Engineer: A glutamate on one of the target's helices meets the backbone of our nanobody's CDR2 loop. The target is a flavodoxin-like fold domain-containing protein from Bacillales, and residues are numbered sequentially along each chain.

Target: MKVLTVVSHPRRESLTFAIAERFIQGLKDAGHEVEIADLYGEEFNPLLYEQDEPDWDNPNKTYSPRVHAEMERLKRNDGLAFIFPLWWYSLPAMVKGYIDRVWNYGFAYGGTRLPHKKVLWIPLVGETEESLKKRNFVTMISHYLNAGLAGYTGIPQSEVAFLYNTLAEDIENEEEVKKHYESLFHRAYELGNTYSHSLTKK

Starting nanobody: QVQLVESGGGLVQVGGSLRLSCVVSGSLFSIGSVGWYRQAPGKRREMVADILSAGTKYYAGSVKGRFTISRDNAKKTSYLQMNNVKPEDTGVYYCRLALASSYWGQGTQVTVSS

Predicted complex (target, then binder):
């Protein structure tokens, strides 16, 4: 498949990009083609201005040139992946703004739907799995991404793969810290390598 | 403890070459990403080049095509090969190892003279 991998972090040397490296290698090793959207590096503006507001009377409204360029990038790919830090139990402003502006009326909804067969959400979570499960956050975030975003736009397969404890806070031994990060990298690789394995191809 | 030591700085003529090294102590080098930064007198520290833990490289526009970043995990060392240097390359060069947090070296001075 052709997979668009959207990566969002202000620093290219971040753990987010290190995870993306392994995920992308996994995709390539499974025979997928990969296109990378580095939202910060490409200076995407997350603010929605009036030019990009939907016109409910005009599903063919011309949006800003950058929005149309991103719509074309989405259309030329068969699957999606989003890799980002989980900030405030949600999508970071950059990723949310990308969705606000680009997943727009007449393209992603409003008599139309996104053409992608799958979206994979890979949030990097500073806290442990136990901590995030507290107050039901794993379920809440997964439902929002899968039902709220993927479901509403017609993507038939949506999965959230949390990468936990990216801060390694409860790990004091340096060798155990190394093994922890190596395990996160291995999981990222496997998510890429198995991208199409667990899903009904359409 | 993670400690970073830069070396290889010094005086170099315009158009010349210089190779900087950053040696990292401890076991975390292989999983971290390395950045090289520089700071000229009176200016902010700026990114020069990054090499991610799996080898992906990025360069600032001002050095692309002239500088090459590399890493050797066995030696726990990152290298910055500086070719065709210009006066604006003068400054203190720092390396950074990035994971969830960052570790910085003390810096090495590079002076480009005509």

Analyst: That glutamate is E21. Another target glutamate, E13, hydrogen-bonds to the binder's Y37 and forms a salt bridge with its R96, while CDR1 rests on the target helix spanning E174 to F185. All structures and binding effects here are computed, not measured.

Engineer: What happens with A100S and S101R in CDR3?

Analyst: The design ranks better and becomes the baseline. Serine keeps alanine's packing on target L167, and its hydroxyl adds hydrogen bonds to Y181 and the T166 backbone. Position 101 has no steady contact either way, but the edits come together, so neither earns sole credit.

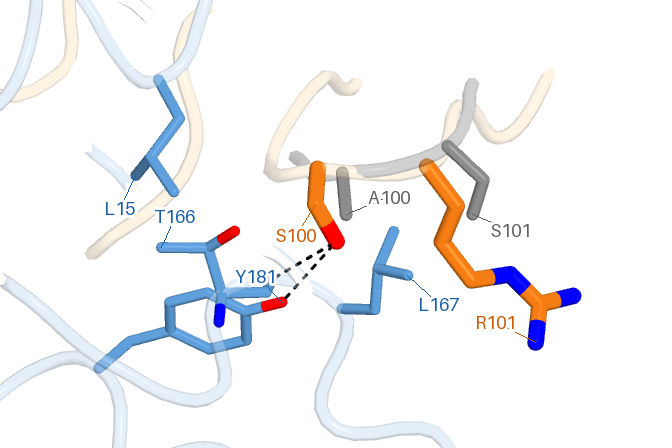
A100S and S101R near target T166, L167 and Y181, with old side chains gray, new ones orange and target residues blue. These views use one predicted model apiece and draw its polar contacts as dashes; some don't hold up in repeat predictions, and the text doesn't count them.

Engineer: And S33P in CDR1?

Analyst: Predicted affinity is lower, so serine stays. Proline still packs on target E13 and adds S14, but binder I31 loses target E182. The rigid ring may distort the loop.

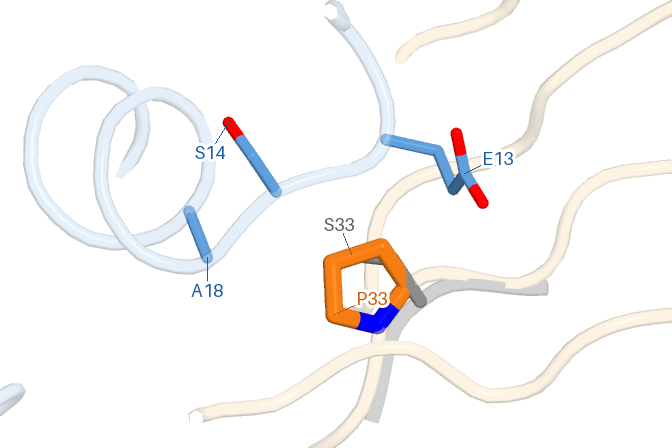
S33P beside target E13, S14 and A18.

Engineer: What about S53G in CDR2?

Analyst: It is a better predicted binder and the new baseline. Glycine gives up serine's hydrogen bond to target R22, and binder S100 loses its bond to Y181. Contacts don't explain the gain; a smaller residue may let the loop settle.

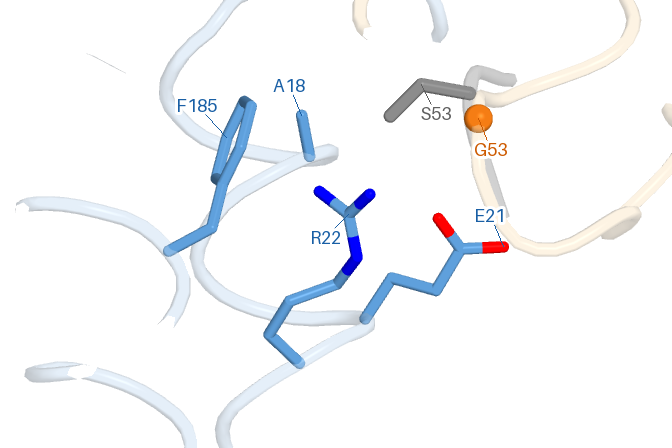
S53G near target E21 and R22.

Engineer: How do D50K in CDR2 and A98K in CDR3 fare?

Analyst: They rank far worse, with no reliable binding arrangement predicted. Both original residues sit near target E13, so lysines look complementary, but they may crowd a spot already served by binder R96.

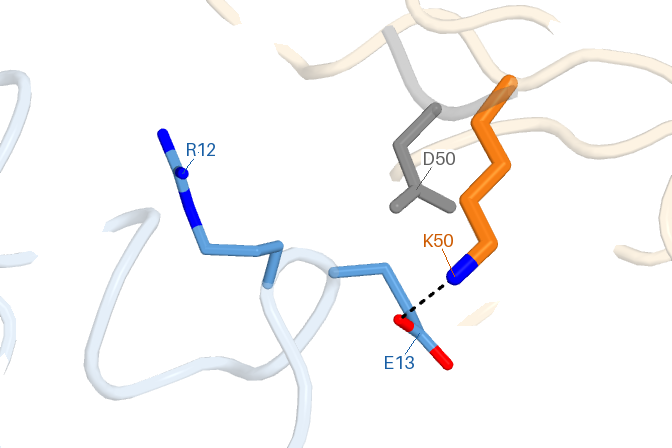
D50K beside target R12 and E13.

Engineer: What follows from S27V in CDR1 with L52R?

Analyst: The modelled interaction gets much weaker. Valine trades serine's side-chain hydrogen bonds to target E174 and E175 for packing. Arginine bonds to the target's R12 backbone but loses leucine's contact with F17. Either edit could be responsible.

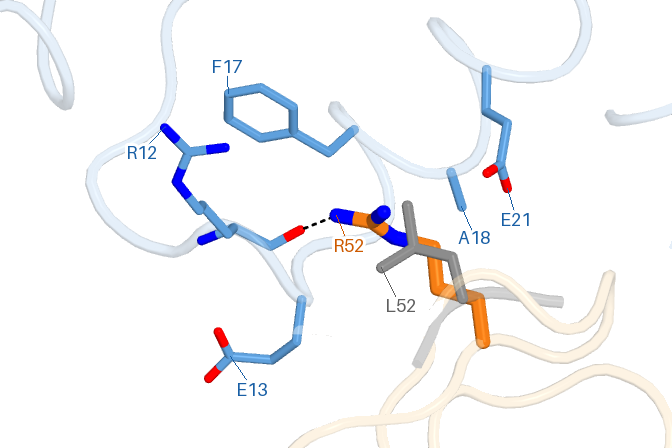
L52R among target R12, F17 and E21.

Engineer: And I31M in CDR1?

Analyst: It is expected to reduce affinity sharply. Methionine keeps isoleucine's contacts with target K178, Y181 and E182 and adds F185, so contacts alone don't explain this. Perhaps the stiffer, branched isoleucine fits the helix better.

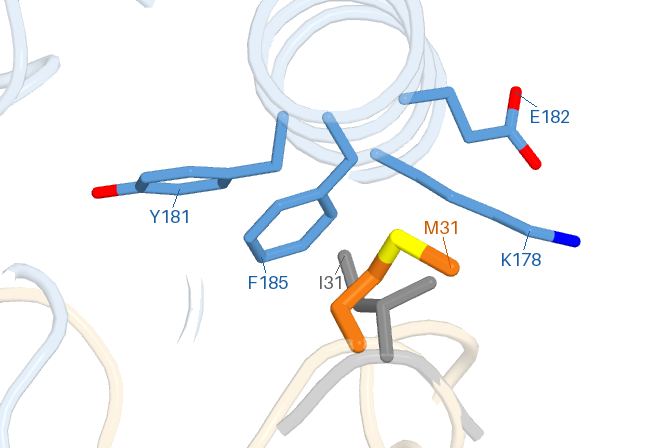
I31M against target K178, Y181, E182 and F185.

Engineer: What do L28I and Y58D do together?

Analyst: They make a poorer predicted binder. In CDR1, isoleucine only grazes target E174, V177 and K178, where leucine packs. In CDR2, aspartate replaces tyrosine's packing on target R12 with a salt bridge, which apparently cannot offset the losses.

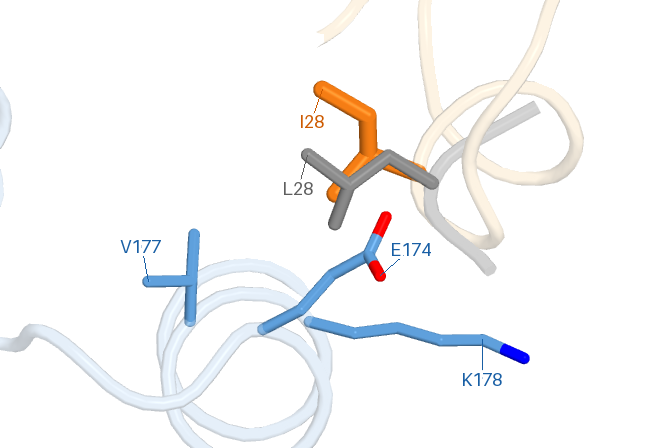
L28I beside target E174, V177 and K178.

Engineer: How does L52G do?

Analyst: Predicted affinity is far lower. Leucine lies against target F17 and E21, whereas glycine hardly reaches E21, and binder S33 and D50 lose their packing on E13. Leucine probably supplies a hydrophobic anchor.

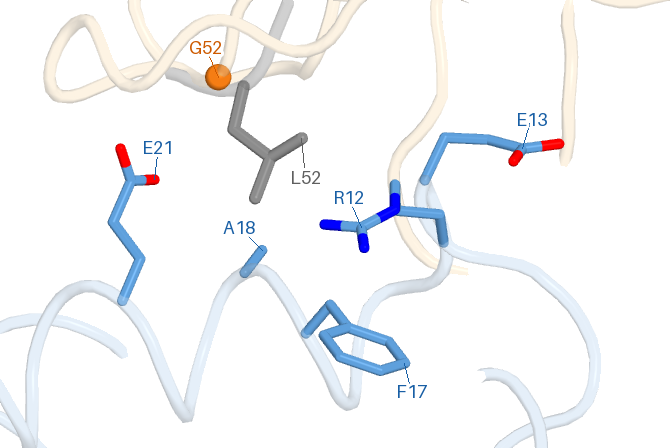
L52G near target E13, F17 and E21.

Engineer: And L52A with G55S?

Analyst: That pair ranks far worse. Alanine also falls short of target F17, and serine loses glycine's backbone hydrogen bond to E21. Both losses plausibly matter.

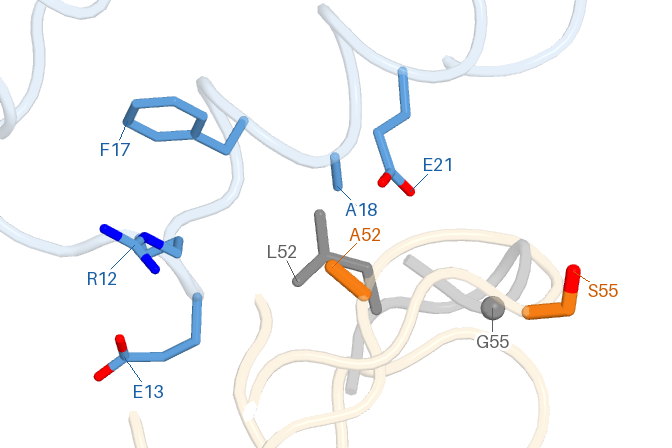
L52A and G55S near target F17 and E21.

Engineer: What about L52G with A54L?

Analyst: The modelled interaction gets weaker. Target F17 again loses its partner, though L54 extends alanine's packing on E21 to R22 and Q25. The drop is smaller than with L52G alone, suggesting partial compensation.

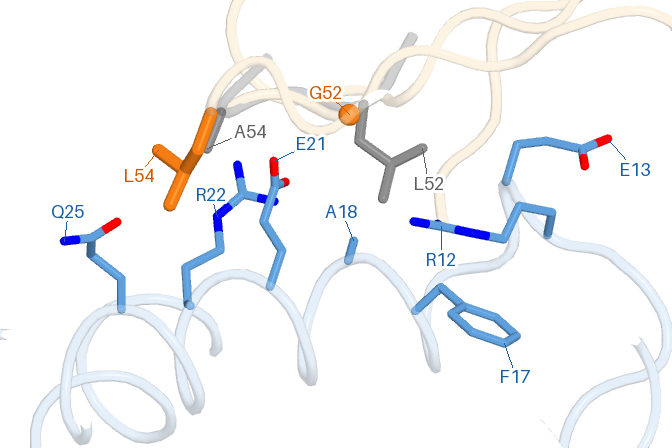
A54L and L52G near target F17, E21, R22 and Q25.

Engineer: What comes of D50G with G53A?

Analyst: Predicted affinity is about the same, and the baseline stands. Glycine removes a like charge near target E13 but also its packing there, so the effects may cancel. Alanine at 53, like glycine, only brushes E21 and R22.

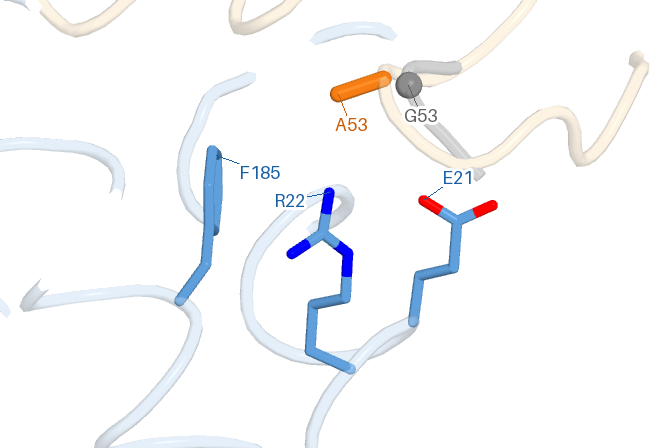
G53A near target E21 and R22.

Engineer: And G55Y?

Analyst: It is a much poorer predicted binder. Tyrosine packs on target E21 but loses the backbone hydrogen bond, as serine does, and binder A54 loses its packing there. This turn probably needs glycine's backbone freedom.

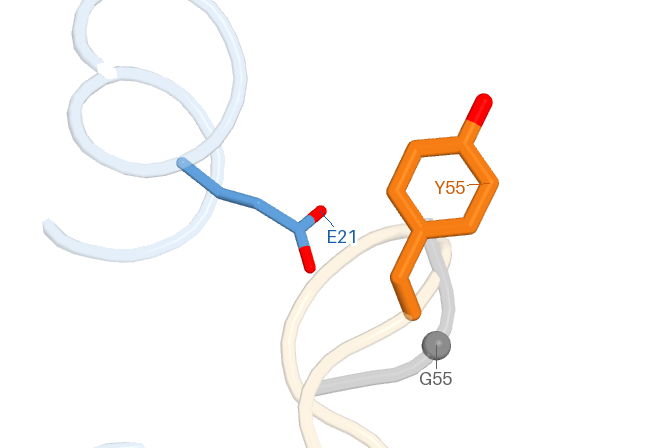
G55Y beside target E21.

Engineer: How does A54I fare?

Analyst: It ranks far worse. Isoleucine keeps alanine's contacts with target E21 and reaches nothing new, while binder G55 loses its bond to E21. Branching so close to the backbone may strain the turn.

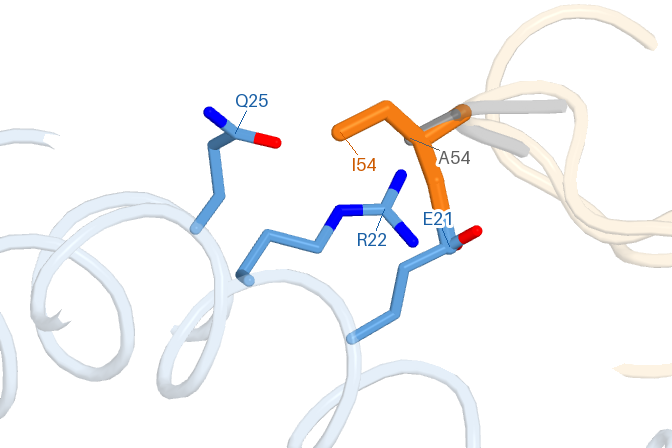
A54I near target E21, R22 and Q25.

Engineer: What about S33E with G53E?

Analyst: They are expected to reduce affinity greatly, and the prediction finds no trustworthy placement for the nanobody. The baseline's S33 touches target E13 and its G53 lies by E21, so charge repulsion and crowding are plausible causes.

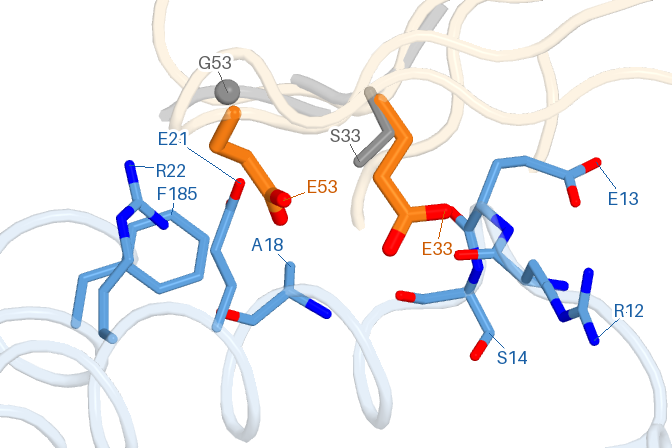
S33E and G53E laid onto the earlier design's pose, near target E13, E21 and R22.

Engineer: And A54L alone?

Analyst: The modelled interaction gets stronger, making this the baseline. Leucine keeps alanine's hold on target E21 and adds packing on R22 and Q25, while binder G53 gains a backbone hydrogen bond to E21. Branching farther out than isoleucine, it seems to cover the helix without upsetting the turn.

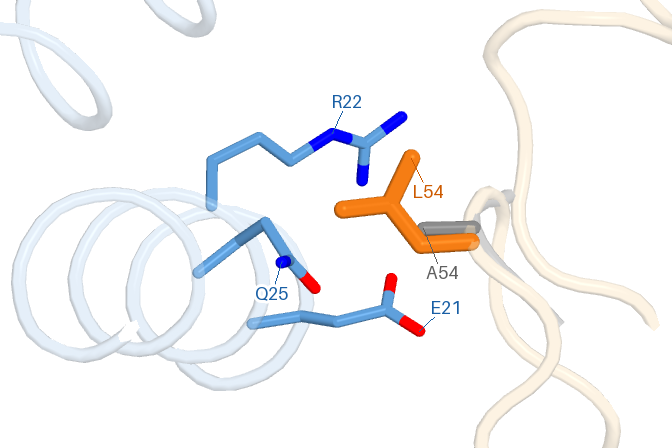
A54L against target E21, R22 and Q25.

Engineer: What does D50N do?

Analyst: It ranks about level, so aspartate stays. Asparagine removes the like charge near target E13 and packs on both R12 and E13. That repulsion apparently costs little.

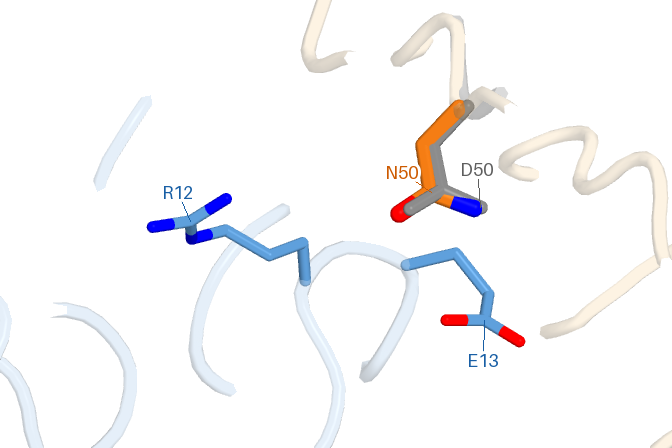
D50N beside target R12 and E13.

Engineer: And S30N in CDR1 with S102K in CDR3?

Analyst: Predicted affinity is lower. Asparagine loses serine's faint contact with target K178, and lysine brings a positive charge near target R11, which serine only skims. Binder I31, R96 and A98 also lose some packing. Repulsion may contribute, though the edits aren't separated.

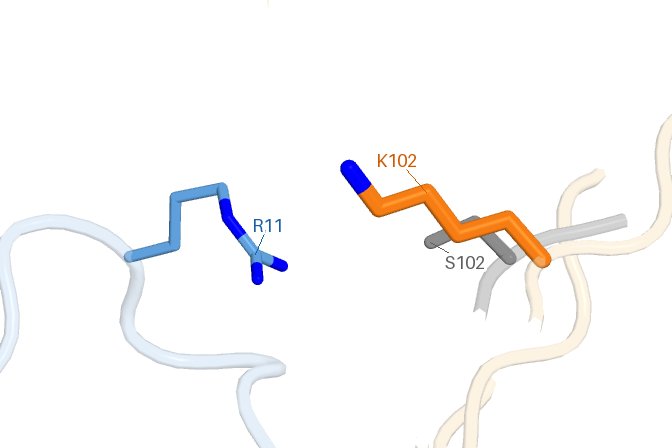
S102K near target R11.

Engineer: What about S27D?

Analyst: Predicted affinity is essentially unchanged, so serine stays. Aspartate keeps the backbone hydrogen bond to target E174, but loses the side-chain bonds to E174 and E175 and introduces a like charge. Those side-chain bonds seem dispensable.

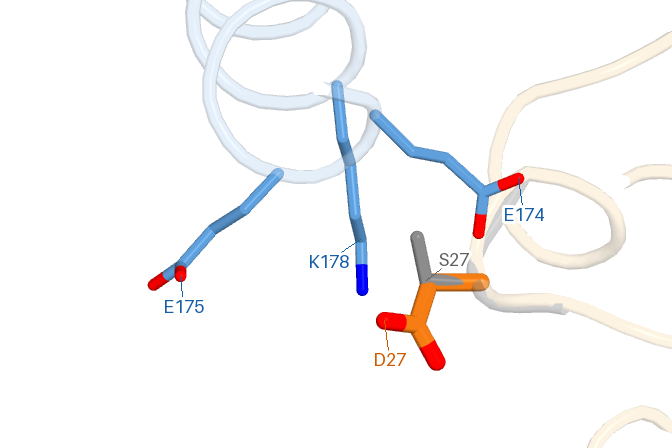
S27D near target E174, E175 and K178.

Engineer: Which design is best overall?

Analyst: The one carrying S53G, A54L, A100S and S101R. It ranks far better than the start, with a confidently predicted interface.

Final nanobody: QVQLVESGGGLVQVGGSLRLSCVVSGSLFSIGSVGWYRQAPGKRREMVADILGLGTKYYAGSVKGRFTISRDNAKKTSYLQMNNVKPEDTGVYYCRLALSRSYWGQGTQVTVSS

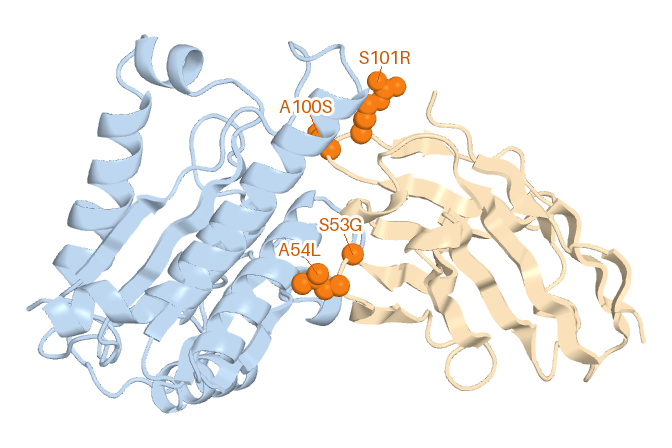
The whole final complex, with the target pale blue, the binder pale orange and side chains that differ from the start as orange spheres.

Engineer: So what does this target want from a binder?

Analyst: The predictions favor a CDR2 turn that offers its backbone, from positions 53 to 56, to target E21. That means a very small residue at 53, glycine at 55, leucine at 52 against target F17, and leucine at 54 across R22 and Q25.

They also favor keeping binder L28 and I31 on the helix bearing target K178 and Y181. Target E13 is met by binder Y37 and R96, with a small serine at 33. Serine at 100 suits the target's T166 backbone, though its benefit is seen only alongside R101. Positions 27 and 50 tolerate some change.

The edits to avoid are shrinking 52, replacing glycine at 55, and placing isoleucine at 54, methionine at 31 or proline at 33. Added charges around target R11, E13 and E21 also fare poorly, although each comes with another edit. In these predictions, extra contacts or an opposite charge are no substitute for a side chain whose shape fits.